Variants of a minibinder against a plasmid pRiA4b Orf3-like protein

The target is a plasmid pRiA4b Orf3-like domain-containing protein from Chromatiaceae.

Target sequence: MIWTLQIKLLSGHWAEKDWAATIALDAATTLEDLHYIIQRAVAFGDDHLYSFFIARTQRSRDRVRYDNDPDNEADDRLYTTTLESLFPLPKGRKLFYLFDYGDYWIFQISRTRSKPFAAQPGVAYPSLIDESGEKPEQFPAFE

Starting binder: SLTKKEKFKALDKVRKSLHAIKDSLEELGEKFGASKSARKAVLDTFEAGFDFLRDLDSIVRSQ

Here is the predicted structure of the unmutated complex.
């Protein structure tokens, strides 16, 4: 089944403008795959560590975290946790994606109101459905 | 030798640890009722560390 997700930029050291993308993708997409999808959509270089976390707000310390710590080889949750296993989120909780522990880019990932649908013949997924605002620059030229 | 991407990820590993320690200290200061000035001094110390890491980041970016 294909879901429609919104990926919305919330904050970052260089974040100055609103940005969001709406993507149609397989509900069996893993968190690791979602990382690659977000990087491609926002046009970043996939050159830093990242994590996903579930929390009430992006600043809450009370989190369930999924991170790509190379020193924690026993934790395989990034490539075993699918979107369909993760949603619906606990009441009042949201899914966030943190990329780059220096510039601290944070996005919110949410399901849209669109109903799940069967993959359409001849359509490649993931597929960009909509994009609003301007893509942020990962490395602004000055500074 | 490390690639540019590998250098960024190495710096990021240090930043991740620094954020975790800062968050722990802020939580303890809040729970134990530390003064505003003590809590600010902790934040200023971590900001200096993050500034140093940003200088290193600039070196990597220029390669």
């Amino acid at each position: 089944m294909i879901w429609t997700l919104q990926i919305k930029l919330l904050s970052g050291h260089w974040a100055e403008k609103d940005w969001a993308a709406t993507i149609a993708l397989d509900a069996a997409t893993t968190l690791e795959d979602l990382h690659y999808i977000i990087q491609r959509a926002v046009a970043f270089g996939d050159d830093h560590l990242y994590s996903f976390f579930i929390a009430r707000t992006q600043r809450s310390r009370d989190r369930v975290r999924y991170d790509n710590d190379p020193d924690n080889e026993a934790d395989d949750r990034l490539y075993t946790t699918t979107l369909e296993s993760l949603f619906p989120l606990p009441k009042g909780r949201k899914l966030f994606y943190l990329f780059d522990y220096g510039d601290y880019w944070i996005f919110q990932i949410s399901r849209t109101r669109s109903k799940p649908f069967a993959a359409q013949p001849g359509v490649a997924y993931p597929s960009l459905i909509d994009e609003s605002g301007e893509k942020p620059e990962q490395f602004p030229a000055f500074e | 030798s490390l690639t540019k991407k590998e250098k960024f990820k190495a710096l990021d590993k240090v930043r991740k640890s620094l954020h975790a320690i800062k968050d722990s200290l802020e939580e303890l200061g809040e729970k134990f009722g530390a003064s505003k000035s003590a809590r600010k001094a902790v934040l200023d110390t971590f900001e200096a560390g993050f500034d140093f890491l940003r200088d290193l980041d600039s070196i990597v970016r220029s390669q």

Every structure and binding outcome here comes from prediction, not measurement.

Problem 1. The starting binder is the first incumbent, the design to beat. What does E26N, in its first helix, do?

Solution. The mutation is computed to be unfavorable and is dropped. Binder Glu26 forms a salt bridge with target Arg61, which a shorter, neutral asparagine cannot make. That loss is the likely cost, although the variant cannot be placed reliably on the target.

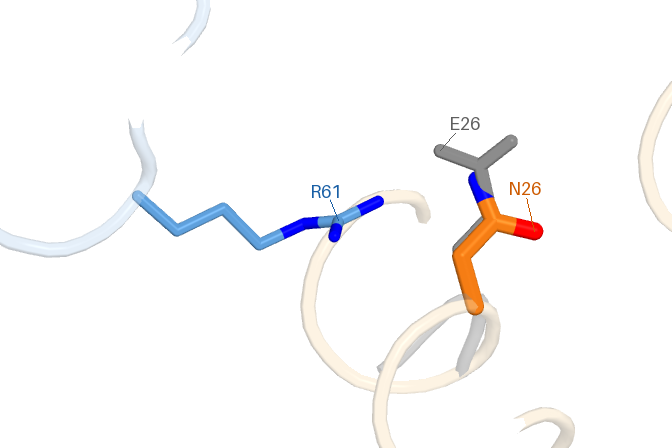
E26N laid onto the incumbent's pose near target Arg61, with the old side chain gray, the new one orange and the target's residues blue. The close-ups each come from a single predicted structure, whose polar contacts are dashed; some don't hold up in repeat predictions, and the text doesn't count them.

Problem 2. How does K13Q/R15V, in the first helix, fare?

Solution. The pair is computed to be unfavorable. In the incumbent, Lys13 pairs with target Asp71, and Arg15 lies against target Tyr101 and Gly102. The variant removes both positive charges, but its binding geometry is uncertain and neither mutation can be blamed alone.

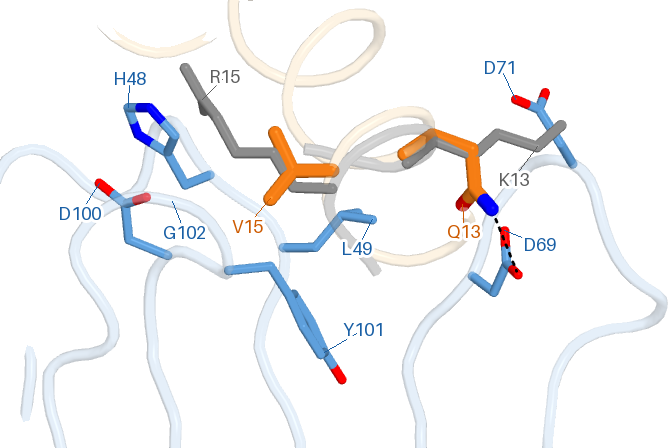
K13Q/R15V, with target residues including Asp71, Tyr101 and Gly102.

Problem 3. What follows from D12M/K13Y, at adjacent first-helix positions?

Solution. This variant is computed to be strongly unfavorable. Binder Asp12 nestles among target His48, Leu49, Asp100 and Tyr101, hydrogen bonding to the backbones of Leu49 and Tyr101. Methionine is a poor substitute for those bonds, and tyrosine gives up the Lys13 salt bridge. Either loss could contribute, and no dependable pose emerges.

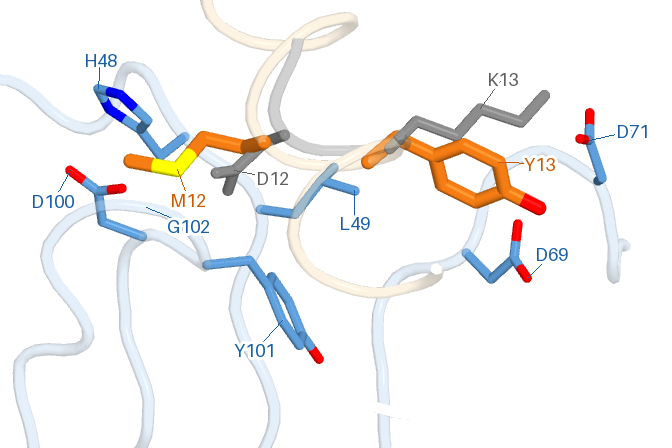
D12M/K13Y laid onto the incumbent's pose, with target His48, Leu49, Asp71 and Tyr101 among the residues drawn.

Problem 4. What does F50I do in the second helix?

Solution. It is computed to be favorable, and the variant becomes the incumbent. Binder Phe50 has no consistent contact with the target, whereas Ile50 grazes target Tyr101 and Gly102. The smaller, branched side chain may fit better beside this loop, though such light contact is only a partial explanation.

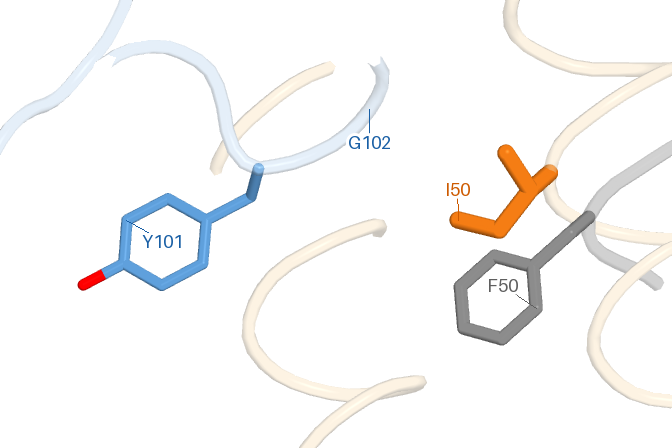
F50I beside target Tyr101 and Gly102.

Problem 5. With Ile50 in place, how does R54V in the second helix compare?

Solution. The change is computed to be strongly unfavorable. Binder Arg54 rests on target His13, hydrogen bonds to the Gly102 backbone and forms a salt bridge with Asp103. No trustworthy pose is found with valine. A nonpolar side chain branched close to the backbone may suit this polar site, or the helix, poorly, so the lost contacts need not be the whole cause.

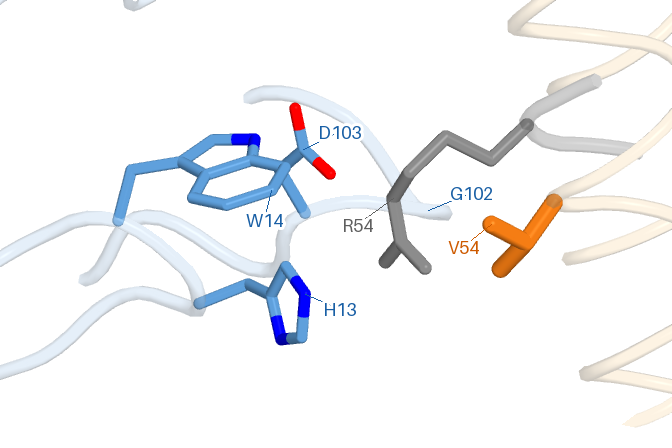
R54V with target His13, Trp14, Gly102 and Asp103.

Problem 6. What is the effect of K9N in the first helix?

Solution. Its computed effect is unfavorable. Binder Lys9 lies along target Asp47, His48 and Leu49, while Asn9 only brushes Leu49. Binder Lys5 also loses its packing against target Asp47, and binder Asp12 loses its hydrogen bond and packing with target Tyr101. A short polar side chain seems unable to replace the support of lysine's hydrocarbon stem.

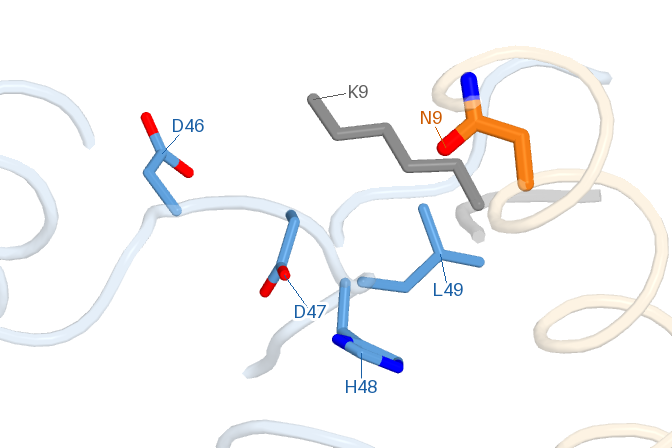
K9N beside target Asp46, Asp47, His48 and Leu49.

Problem 7. How does D12Y, in the first helix, fare?

Solution. Tyrosine here is computed to be strongly unfavorable. The variant has no reliable placement, but a bulky ring probably cannot fit where the compact aspartate bonds to the backbone of target Leu49 and Tyr101.

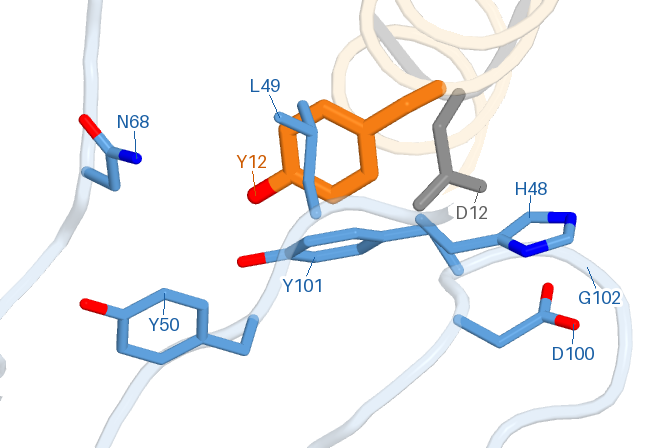
D12Y laid onto the incumbent's pose, with target residues including His48, Leu49, Asp100 and Tyr101.

Problem 8. What does D12F do at the same position?

Solution. It too is computed to be strongly unfavorable, again with an uncertain pose. Phenylalanine removes the like-charge pairing of binder Asp12 with target Asp100, but its ring cannot replace the hydrogen bonds. Aspartate's size and bonding appear to outweigh that repulsion.

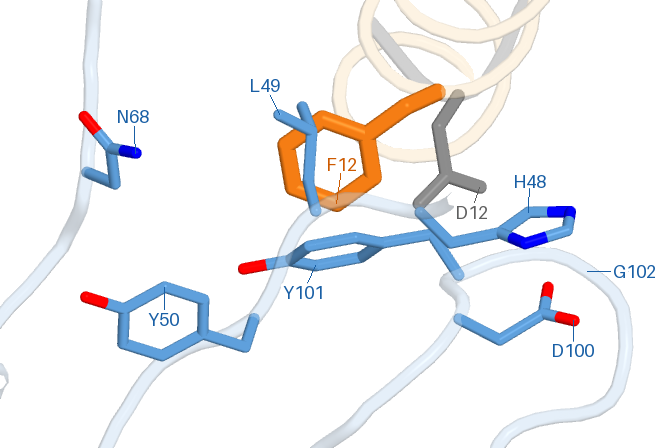
D12F laid onto the incumbent's pose, with target residues including His48, Leu49, Asp100 and Tyr101.

Problem 9. How does I50L, in the second helix, compare with the incumbent?

Solution. The swap is computed to be unfavorable, so Ile50 stays. Leucine loses the light contact with target Tyr101 and Gly102, although binder Lys13 gains contact with target Pro70. Since leucine and isoleucine are isomers, the difference probably lies in where the side chain branches.

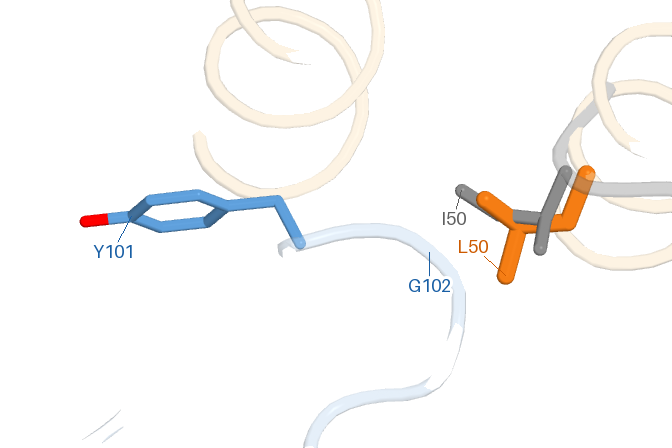
I50L with target Tyr101 and Gly102.

Problem 10. What happens with R54H in the second helix?

Solution. Histidine is computed to be unfavorable. It is shorter than arginine and mostly uncharged, and its rigid ring may sit awkwardly beside target His13, Gly102 and Asp103. The modelled complex is too uncertain to confirm this.

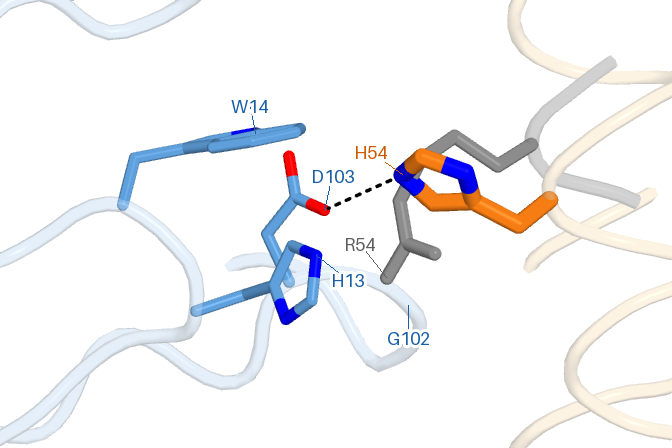
R54H near target His13, Trp14, Gly102 and Asp103.

Problem 11. What does H19V/S58I, with a mutation in each helix, do?

Solution. The combination is computed to be neutral and is not kept. Binder His19 touches target Tyr101 and Tyr104 and hydrogen bonds to the Tyr101 backbone, while Val19 keeps only the Tyr104 contact. Binder Ile58 packs against target Phe142, which Ser58 hardly reaches. A loss and a gain may cancel, or both may matter little.

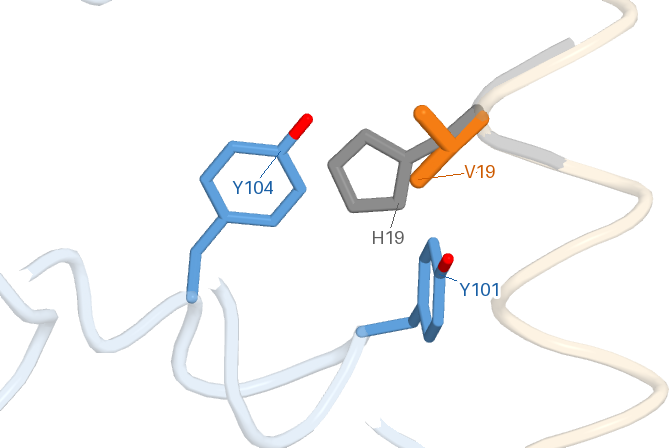
H19V beside target Tyr101 and Tyr104.

Problem 12. How does I50V fare in the second helix?

Solution. The variant is computed to be unfavorable. Valine branches as isoleucine does but is a carbon shorter, and it skims target Gly102 without reaching Tyr101. Taken with phenylalanine and leucine, this suggests that the position needs both isoleucine's shape and its reach.

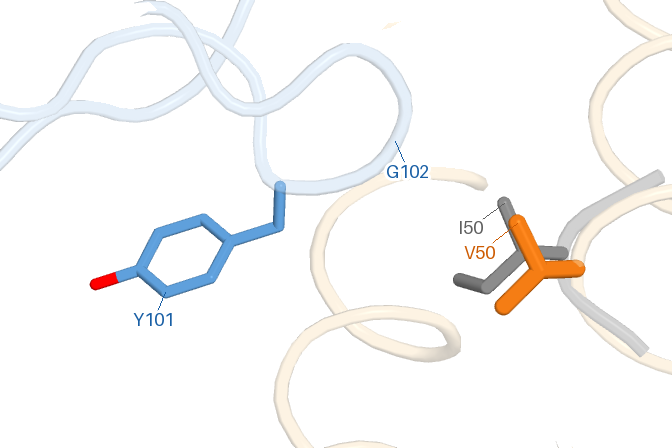
I50V near target Tyr101 and Gly102.

Problem 13. What is the effect of R54S in the second helix?

Solution. Serine is computed to be neutral, and the incumbent keeps Arg54. Ser54 makes only faint contact with target Gly102, giving up the salt bridge, hydrogen bond and His13 packing, so contacts do not explain the tie. The valine and histidine penalties may owe more to what those residues introduce than to the absence of arginine.

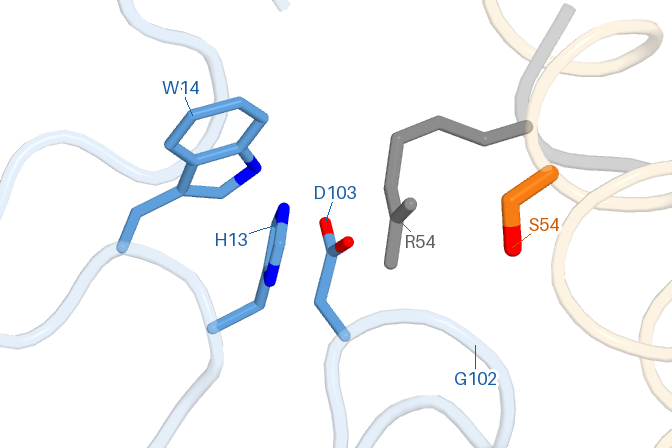
R54S with target His13, Trp14, Gly102 and Asp103.

Problem 14. What follows from K13L in the first helix?

Solution. The computed outcome is about the same, so Lys13 remains. Leucine trades the salt bridge to target Asp71 for packing against target Leu49 and Pro70. With acidic and nonpolar neighbors both in reach, one kind of contact appears able to replace the other.

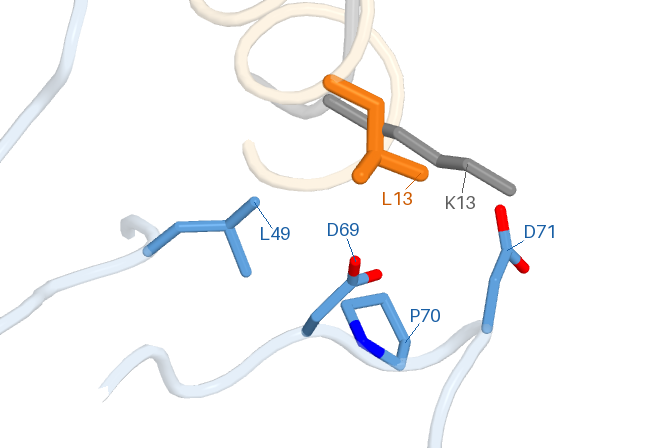
K13L beside target Leu49, Asp69, Pro70 and Asp71.

Problem 15. How does R15A, in the first helix, compare?

Solution. It is computed to be strongly favorable and joins F50I in the incumbent. Binder Arg15 touches target Tyr101 and Gly102, and Ala15 keeps only Tyr101. However, binder Asp12 gains a hydrogen bond to the Gly102 backbone, and binder Arg54 now packs against that glycine. Removing bulk plausibly lets the target loop settle closer. The earlier valine here is larger than alanine and comes paired with K13Q, so it is a different test.

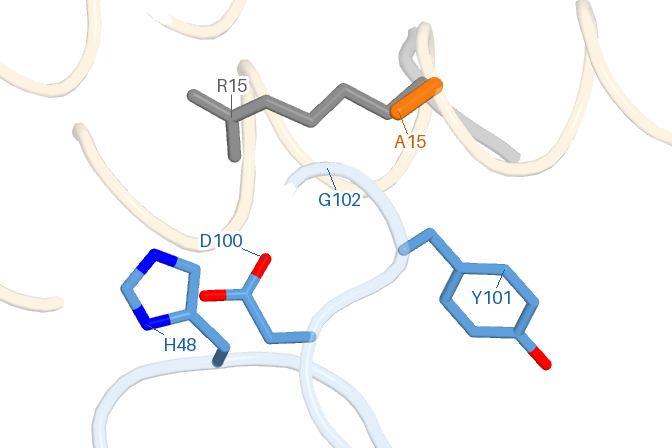
R15A with target His48, Asp100, Tyr101 and Gly102.

Problem 16. What does K9I/E30D, toward opposite ends of the first helix, do?

Solution. Together the mutations are computed to be favorable, and both enter the incumbent. Binder Ile9 gives up lysine's contact with target Asp47 but still lies against His48 and Leu49. Binder Asp30 preserves the salt bridge that Glu30 makes with target Arg61. Nonpolar packing beside Leu49 may help, as may the shorter acid, but their contributions cannot be separated.

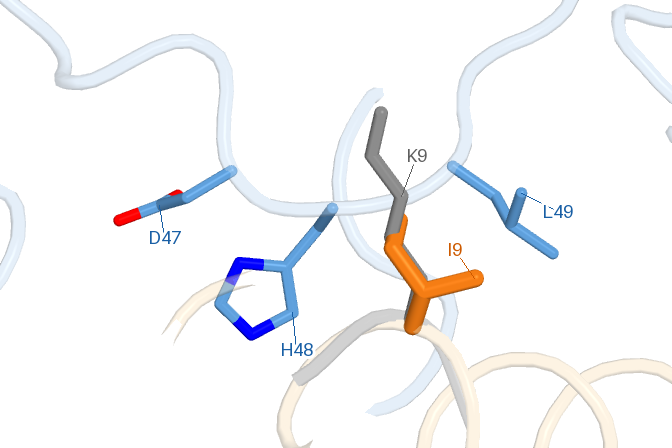
K9I beside target Asp47, His48 and Leu49.

Problem 17. What happens with D55E in the second helix?

Solution. This mutation is computed to be neutral and is left out. Neither acid makes lasting contact with the target, so lengthening the side chain while keeping its charge presumably changes little.

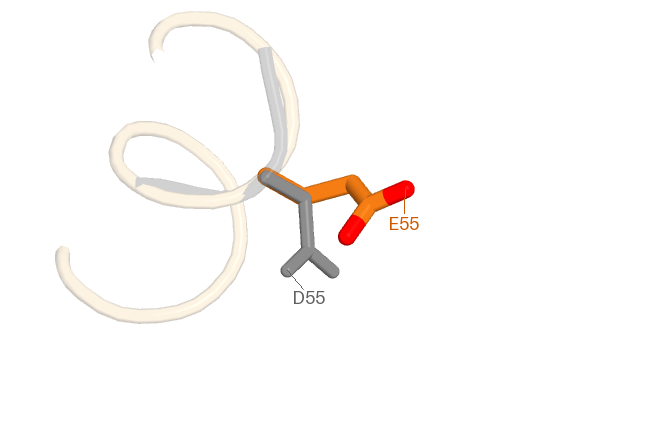
D55E, with no target residue close enough to be drawn.

Problem 18. How does F8I fare in the first helix?

Solution. The variant is computed to be level with the incumbent, which retains Phe8. That ring contacts target Asp47, His48 and Phe139, while Ile8 reaches only His48. Binder Lys5 also stops packing against Asp47. Nonpolar contact with His48 may be enough here.

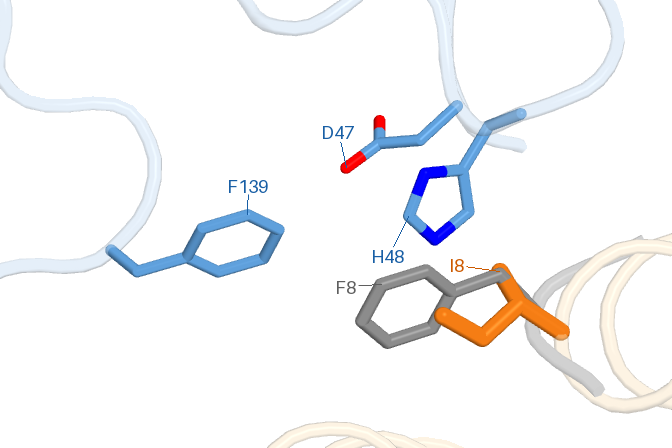
F8I with target Asp47, His48 and Phe139.

Problem 19. What is the effect of K5L, early in the first helix?

Solution. It is computed to be neutral, and the incumbent stands. Leucine loses the hydrogen bond from binder Lys5 to the backbone of target Asp46 but still rests on Asp47, which suggests that the bond contributes little.

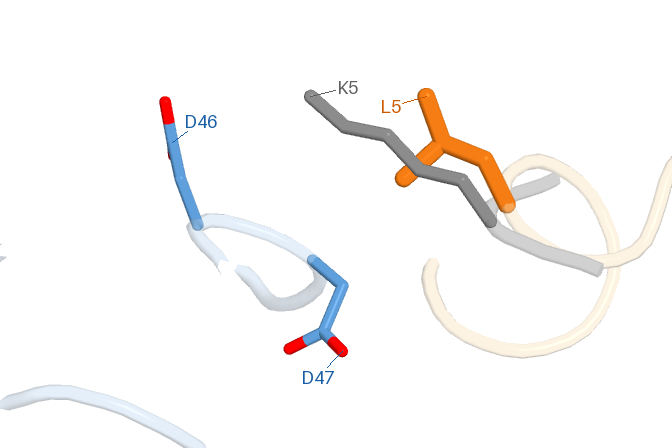
K5L beside target Asp46 and Asp47.

The best design overall carries K9I/R15A/E30D/F50I. Relative to the start it is computed to be strongly favorable, and its interface is predicted with confidence.

Final binder: SLTKKEKFIALDKVAKSLHAIKDSLEELGDKFGASKSARKAVLDTFEAGIDFLRDLDSIVRSQ

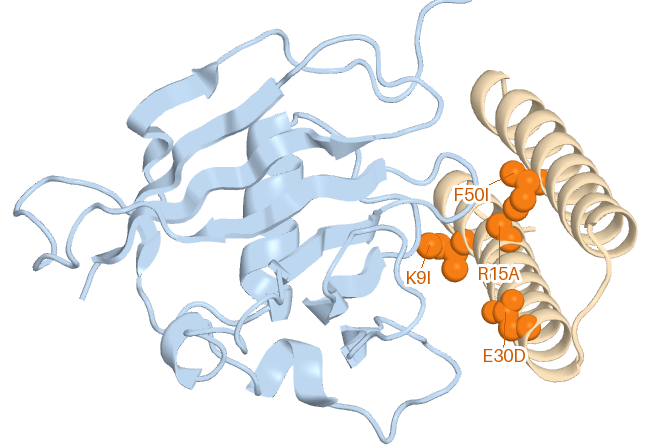
The whole final complex, with the target pale blue, the binder pale orange and the side chains that differ from the start as orange spheres.

The predictions favor a binder that fits closely against the backbone of the target's loops. Binder Asp12 appears central, bonding to target Leu49, Tyr101 and Gly102. Around it, the binder does best with a small alanine at position 15 and isoleucine at 50. Side chains with ample hydrocarbon at 8 and 9 suit the patch at target His48 and Leu49, and position 13 accepts lysine or leucine.

The predictions also favor an acid at binder position 26 facing target Arg61, which Asp30 pairs with as well. Binder Lys16 forms salt bridges with target Asp67 and Asp69, and binder His19 meets target Tyr101 and Tyr104, though neither is tested alone. At binder position 54, arginine and serine serve about equally. The choices to avoid are bulky replacements for Asp12, arginine at 15, asparagine at 9 or 26, phenylalanine, leucine or valine at 50, and valine or histidine at 54.